# Design review: a nanobody against archaeal uL23

The target was the archaeal large ribosomal subunit protein uL23.

Target sequence: MKRTIILEKVKATEKVVRQIETENVLVFVVDRSISKPEIKKEVENVFDVEVQKVRTHTSKNKKIAYVKLKPEFVAADVATKLGVI

Starting nanobody, numbered sequentially along the chain: EVQVVESGGGLVQPGGSLRLSCAASGFTSSSFDGPLGWYRQAPGNQHERVAIIFSDGSIKYPDSVKGRFTISRDNAKNTGYLQMNSLKSEDTAVYYCATILRDSRGRPVLYWGQGTQVTVSS

Backbone model:
């Protein structure tokens, strides 16, 4: 049995690293059918964080999710603990 | 190419113990020092995090398993573990591990195993 995969990739380009540091966001690639509430819940559950807001846009049949963490969490620290920066 | 495989599931009586393993393979440009998480899903429920170890070594458990479950890893063997003690019927689920590894181009990718069934029943 396979679980449904919501979070596929973590983006860590130079531009995204600046956004992590300045906007307190983590950036993921998800399937375009996945909703903002689903993304929020998955990120909170998988990485044990609290999400303030999710923004999305669709690019090349995939959805890019900008997941802003609540102020109690520092996205740069989370990204470092995840080994993505 | 990159594979993550769980093992160690089975049938056990309440109060029993099981040790799950999560073996990562197929990567050549990444070390097994990224985050490692264990998750479970029972029928009709969304998945639940039961343990996570971050790349800095810090560990978190939800209250539902704290004191009963222990996550660990052996980076030399590219393997993570979940020791589950004092098992209860509500721990019955498919258990999945997940980790972040870098692909051949250095991009961080979240990999999930296919799951191992744990059944706690008298």
């Amino acid at each position: 049995m396979k679980r449904t995969i919501i979070l596929e990739k973590v983006k860590a380009t130079e531009k995204v690293v600046r956004q992590i540091e300045t906007e307190n966001v983590l950036v993921f690639v998800v399937d375009r059918s996945i909703s903002k509430p689903e993304i929020k819940k998955e990120v909170e559950n998988v990485f044990d964080v609290e999400v303030q807001k999710v923004r999305t846009h669709t690019s090349k049949n995939k959805k890019i999710a900008y997941v802003k963490l609540k102020p109690e969490f520092v996205a740069a620290d989370v990204a470092t603990k995840l080994g993505v920066i | 190419e990159v594979q993550v495989v769980e093992s160690g599931g089975g049938l056990v009586q309440p109060g029993g113990s099981l040790r799950l393993s999560c073996a990562a393979s197929g990567f050549t440009s990444s070390s097994f020092d990224g985050p490692l998480g264990w998750y479970r899903q029972a029928p009709g429920n969304q998945h639940e995090r039961v343990a996570i170890i971050f790349s800095d070594g810090s560990i978190k458990y939800p209250d539902s398993v704290k004191g009963r479950f222990t996550i660990s890893r052996d980076n030399a063997k590219n393997t993570g573990y979940l020791q589950m003690n004092s098992l209860k019927s509500e721990d019955t689920a498919v258990y999945y591990c997940a980790t972040i590894l870098r692909d051949s181009r250095g991009r961080p990718v979240l990999y999930w195993g296919q799951g191992t069934q744990v059944t706690v029943s008298s």

All structures and outcomes here were computed predictions, and none was measured in a laboratory.

## CDR2 and CDR3 at the target's two ends

The first variant carried p.Phe54Gln in the binder's CDR2, where phenylalanine had rested against target Lys81 and Leu82. The replacement was computed to be strongly unfavorable. The complex could no longer be modelled with confidence, so there were no new contacts to inspect. A polar amide was probably a poor substitute for a ring covering nonpolar surface.

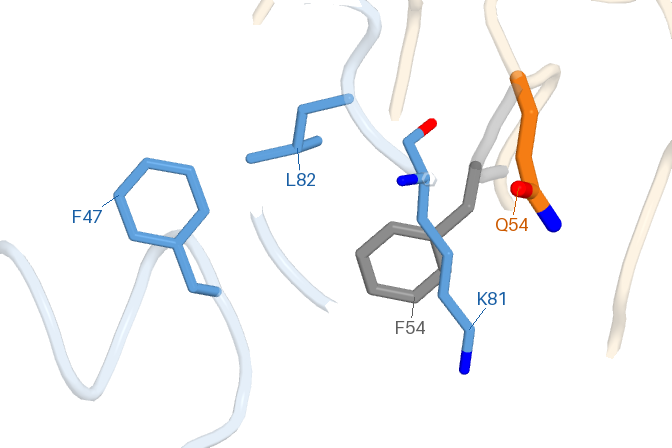
The p.Phe54Gln site with target Phe47, Lys81 and Leu82, showing the old side chain in gray, the new one in orange and target residues in blue. Here and below, any dashes link polar atoms that lie close in one sampled model; the text counts only contacts that most of the models share.

In CDR3, p.Pro108Lys replaced a proline that touched target Val10, Ala12 and Val84 and shared a backbone hydrogen bond with Val10. The computed effect was strongly unfavorable, and no reliable binding arrangement emerged. Proline likely both shaped the loop and fitted this nonpolar patch, roles that a flexible, charged lysine would fill poorly.

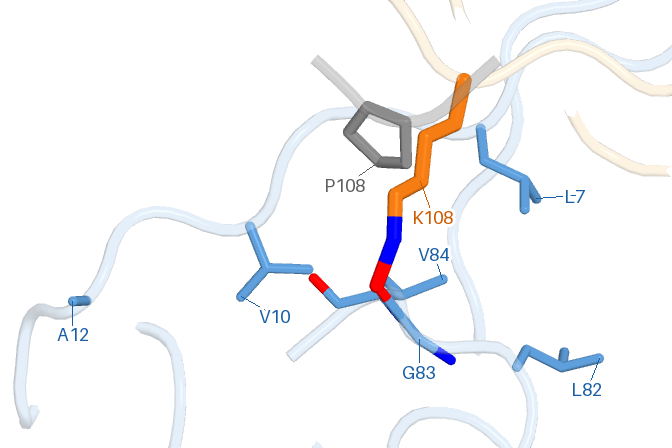
The p.Pro108Lys site, with target residues including Val10, Ala12 and Val84.

Binder Arg107 sat near the like charge of target Lys9, and p.Arg107Asp reversed its sign. This was computed to be favorable, and the variant became the parent sequence, the base for subsequent replacements. Asp107 only grazed Lys9, but binder Asp103 gained a salt bridge to that lysine. Relief of repulsion was a likely contributor.

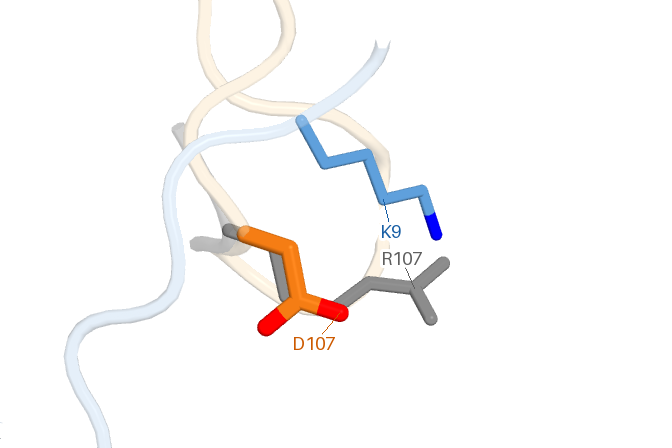
The p.Arg107Asp site beside target Lys9.

With p.Phe54Met, a flexible nonpolar chain replaced the ring lying on target Lys81 and Leu82. The result was computed to be unfavorable. Methionine kept the contact with Lys81 but not with Leu82, and may have been too slender and mobile to fill the ring's space.

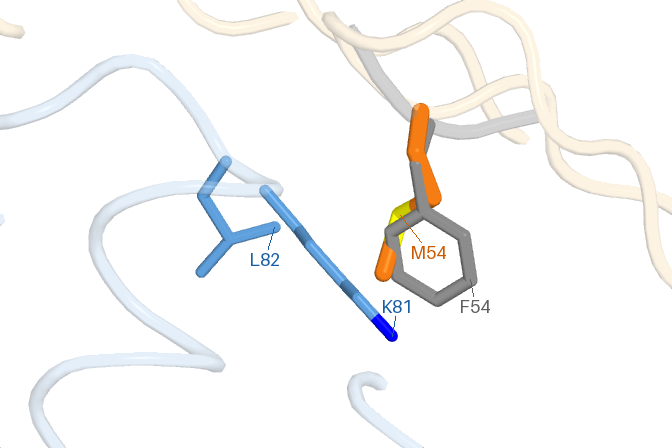
The p.Phe54Met site with target Lys81 and Leu82.

The replacement p.Ile100Trp enlarged a CDR3 residue that leaned on target Leu82 and Val84. It was computed to be highly unfavorable. No trustworthy model of the complex remained, plausibly because the indole was too bulky for the space isoleucine had occupied.

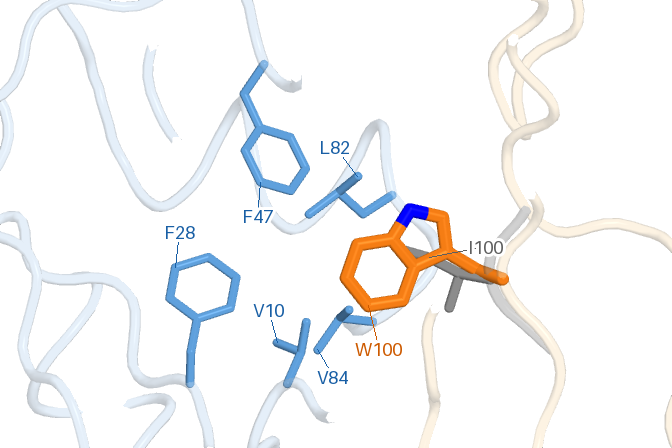
The p.Ile100Trp site with target Val10, Phe28, Phe47, Leu82 and Val84.

Binder Asp103, salt-bridged to target Lys9, was changed by p.Asp103Leu. The computation rated this unfavorable. Leucine found no stable partner, and binder Arg102 lost its hydrogen bond to the backbone of target Gly83, although binder Asp107 gained a salt bridge to target Lys11. A hydrophobic side chain at a presumably exposed position may have unsettled the loop.

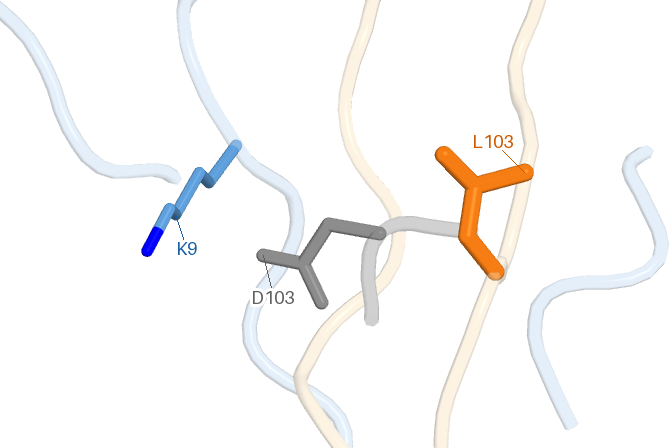
The p.Asp103Leu site near target Lys9.

## Around target Leu82 and Lys9

In CDR1, p.Pro35Met replaced a proline in contact with target Leu82. Computed to be favorable, it joined Asp107 in the parent sequence. Met35 touched both target Phe47 and Leu82 and formed a backbone hydrogen bond with the latter. Its longer reach and the backbone NH that proline lacks probably outweighed two losses: the bond from binder Ser55 to target Gly83, and the contact of binder Ile100 with target Val84.

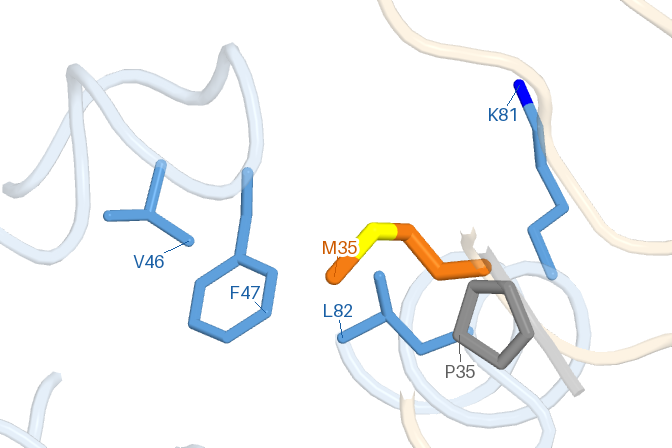
The p.Pro35Met site with target Val46, Phe47, Lys81 and Leu82.

The p.Ser55Ala variant removed the hydroxyl from a CDR2 serine that lay against target Lys81 and hydrogen-bonded to the target backbone at Thr80 and Lys81. Its computed effect was neutral, so the parent sequence stood. Alanine retained the packing and the backbone-to-backbone bond with Lys81, suggesting that the hydroxyl added little.

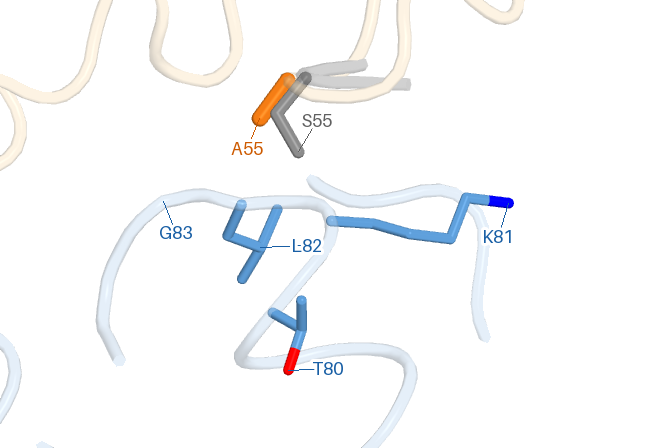
The p.Ser55Ala site along target Thr80 to Gly83.

Binder Asp33 in CDR1 had no persistent target contact, and p.Asp33Asn removed its charge. Essentially no change was computed, and the replacement was not kept. Asparagine was equally unengaged, and the loss of a hydrogen bond from binder Tyr96 to the backbone of target Met1 had no evident cost.

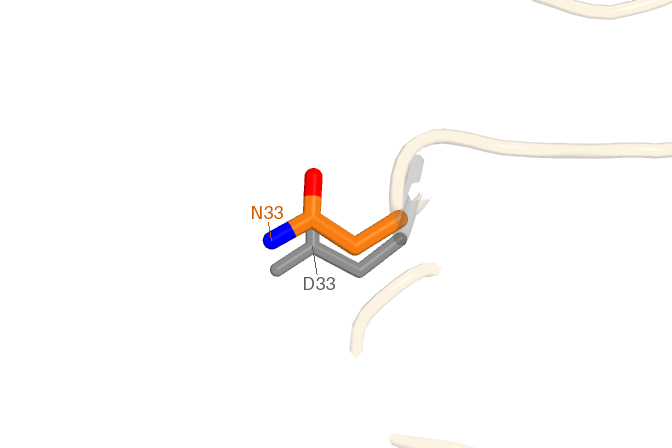
The p.Asp33Asn site, with no target residue near enough to draw.

In p.Asp103Asn, the aspartate paired with target Lys9 became an amide of similar size. This was computed to be neutral and was not carried forward. Asn103 made no lasting target contact, so the salt bridge appeared dispensable. The earlier leucine penalty therefore more likely reflected hydrophobicity or shape than the missing charge.

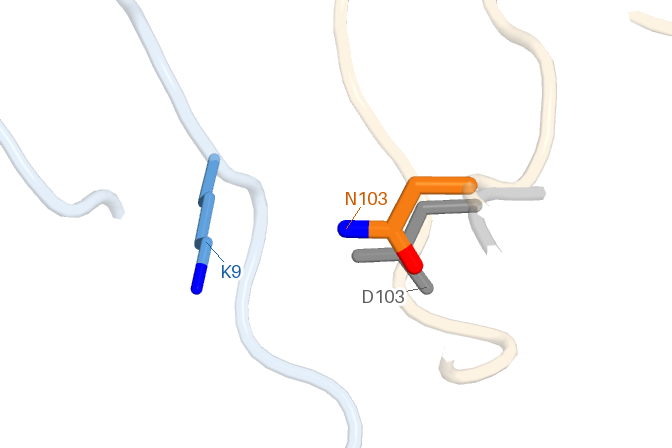
The p.Asp103Asn site near target Lys9.

The replacement p.Phe54Leu put a branched aliphatic group where the ring met target Lys81 and Leu82. It was computed to be about level with the parent sequence, which kept phenylalanine. Leucine touched only Lys81, while binder Gln46 gained contacts with target Lys41 and binder His47 lost those with target Arg3. Methionine had also lost Leu82, so that contact alone could not explain the series. A fuller nonpolar shape may have mattered, though the parent sequences differed.

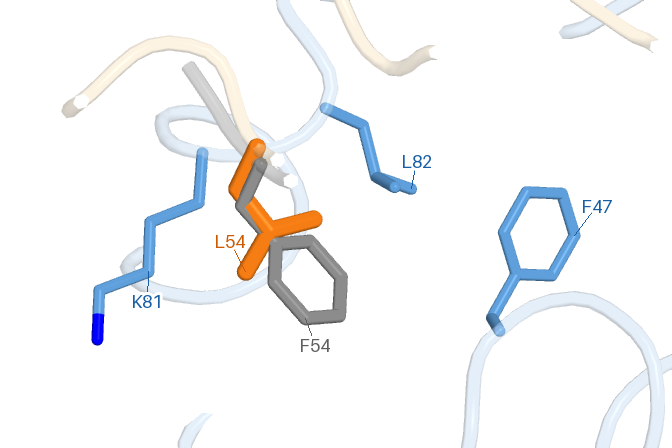
The p.Phe54Leu site with target Phe47, Lys81 and Leu82.

## CDR2 beside target Lys81 and Asp48

Binder Asp56 rested on target Lys81, and p.Asp56Glu lengthened it by a methylene. The outcome was computed to be neutral, and aspartate stayed. Glutamate added a salt bridge to Lys81, while binder Leu110 lost its backbone bond with target Glu8. These may have cancelled, or the new ion pair may have barely repaid the cost of shedding water.

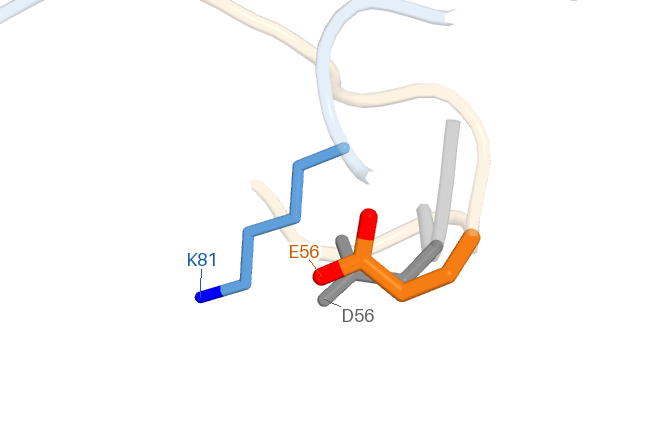
The p.Asp56Glu site beside target Lys81.

The p.Lys60Ser variant shortened a CDR2 lysine that had been salt-bridged to target Asp48 in the starting design but by now only brushed it. This replacement was computed to be favorable and entered the parent sequence. Ser60 hydrogen-bonded to Asp48, binder Gln46 gained a hydrogen bond to target Lys41, and binder Arg49 and Leu110 settled against target Asn45 and Glu8, respectively. A short polar side chain probably let the surfaces seat more closely.

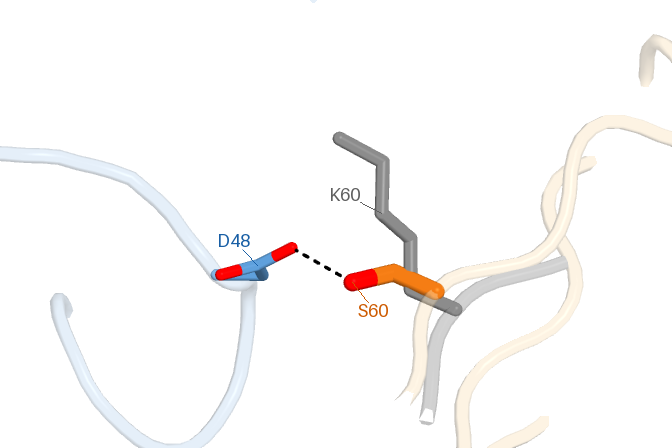
The p.Lys60Ser site beside target Asp48.

## The loops along target Leu7 to Val10 and Thr80 to Val84

Binder Met35 touched target Phe47 and Leu82, with a backbone bond to Leu82, before p.Met35Leu was introduced. An unfavorable effect was computed. Leucine kept those same interactions, so the local contacts did not explain the result. Binder Arg49 lost some contacts with target Asn45, and binder Pro108 left target Ala12, hinting that the branched side chain shifted the binder's seating.

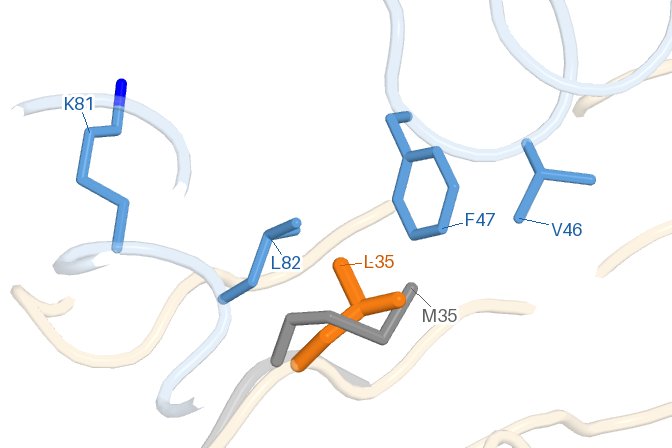
The p.Met35Leu site with target Val46, Phe47, Lys81 and Leu82.

In CDR3, p.Val109Asp placed an acid where valine had made only glancing contact with target Glu8. The variant was computed to be unfavorable. Asp109 formed a salt bridge with target Lys9 and a hydrogen bond to the backbone of target Val10, but neighboring Pro108 lost both its packing and its backbone bond with Val10. The new interactions seemed to displace more valuable ones.

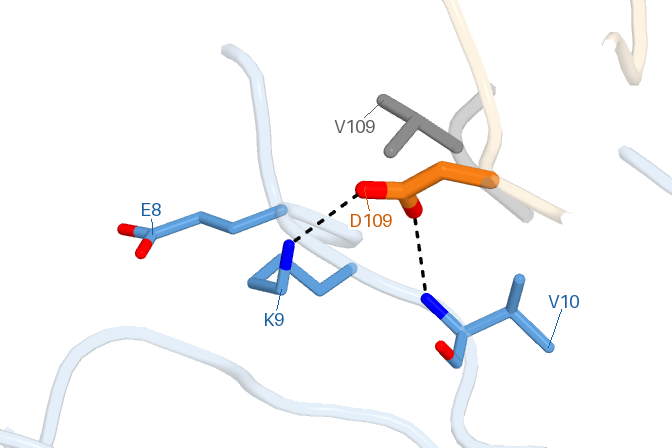
The p.Val109Asp site with target Glu8, Lys9 and Val10.

The replacement p.Gly34Met added a side chain in CDR1, where glycine had scarcely reached target Leu82. It was computed to make little difference and was not adopted. Met34 lay against target Gly83 and Val84, but among other shifts binder His47 lost hydrogen bonds to target Glu42 and Asn45, possibly offsetting the added packing.

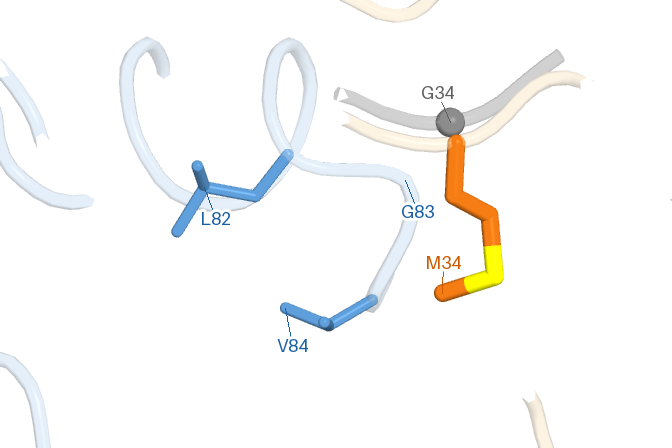
The p.Gly34Met site with target Leu82, Gly83 and Val84.

With p.Ser55Glu, a longer, charged residue replaced the serine bonded to the backbone of target Thr80 and Lys81. This came out as unfavorable in the computation. Glutamate kept the same Lys81 contacts as the tolerated alanine, so the missing hydroxyl was an unlikely cause. A carboxylate near backbone carbonyls may have disturbed the fit, consistent with distant losses such as the contact of binder Trp112 with target Arg3.

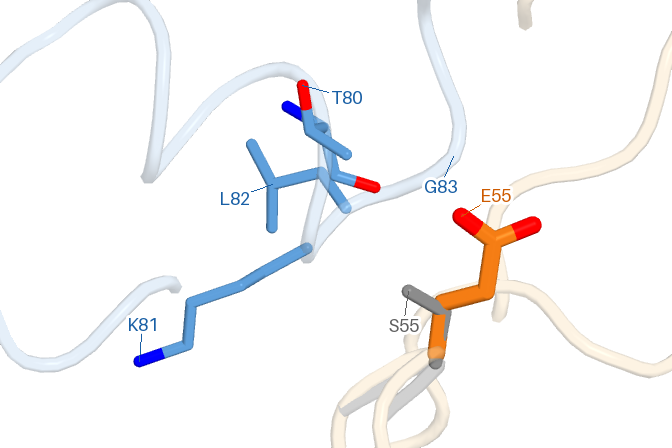
The p.Ser55Glu site along target Thr80 to Gly83.

Binder Leu110 lay against target Leu7 and Glu8 and paired with the Glu8 backbone, and p.Leu110Phe made it aromatic. The replacement was computed to be unfavorable. The new residue kept those interactions and also reached target Lys9, Val10, Phe28 and Phe47. However, binder Ile52 lost target Phe47, binder Pro108 lost target Ala12, and binder Trp112 lost its bond to the backbone of target Leu7. The ring probably made its contacts by crowding out others.

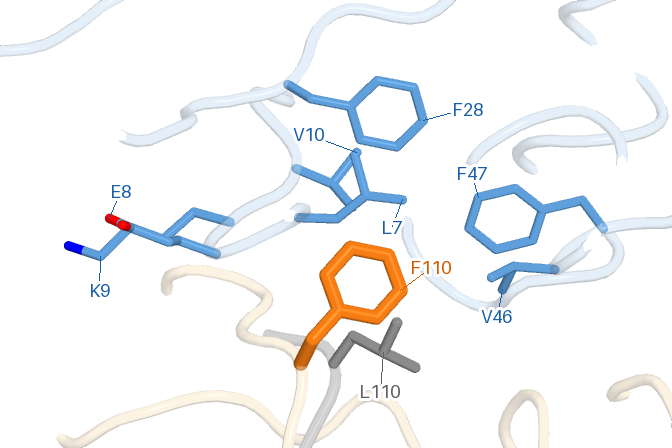
The p.Leu110Phe site, with target residues including Leu7, Val10, Phe28 and Phe47.

The p.Arg102Pro variant altered a CDR3 arginine that hydrogen-bonded to the backbone of target Gly83 and Val84. Its computed outcome was unfavorable. Proline had no consistent target contact, and binder Ile100 came away from target Leu82. The loss of hydrogen-bond donors and a constrained loop backbone could both have contributed.

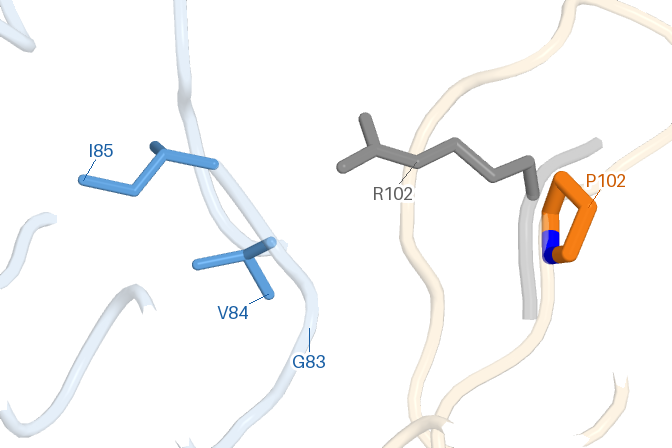
The p.Arg102Pro site with target Gly83, Val84 and Ile85.

## The whole interface

The best design combined p.Pro35Met, p.Lys60Ser and p.Arg107Asp. It was computed to be far more favorable than the starting nanobody, with a confidently predicted interface.

Final sequence: EVQVVESGGGLVQPGGSLRLSCAASGFTSSSFDGMLGWYRQAPGNQHERVAIIFSDGSISYPDSVKGRFTISRDNAKNTGYLQMNSLKSEDTAVYYCATILRDSRGDPVLYWGQGTQVTVSS

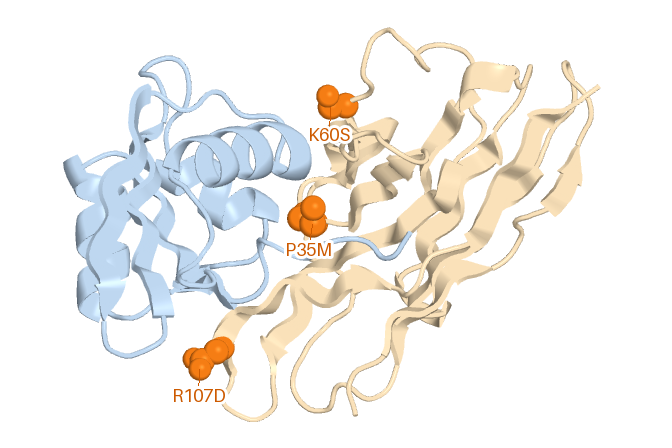
The final complex, with the target in pale blue, the binder in pale orange and side chains that differ from the start as orange spheres.

The predictions favored well-fitted nonpolar side chains over target Leu7, Val10, Phe47, Leu82 and Val84. On the binder, that meant methionine at 35, phenylalanine or leucine at 54, isoleucine at 100, proline at 108 and leucine at 110. Backbone hydrogen bonds from binder positions 35, 55, 108 and 110 accompanied this packing, as did those from the Arg102 side chain. Framework residues Tyr39, Gln46, His47, Arg49, Tyr96 and Trp112 engaged target Arg3 and the stretch from Lys41 to Asp48, but were never varied.

At the binder's polar positions, the predictions preferred serine to lysine at 60, aspartate to arginine at 107, a small residue at 55 and a polar one at 103. They disfavored glutamine or methionine at 54, lysine at 108, proline at 102, acids at 55 and 109, and aromatic enlargement at 100 and 110. An added salt bridge or wider packing did not by itself improve predicted binding, particularly when it came at the expense of the contacts around binder Pro108.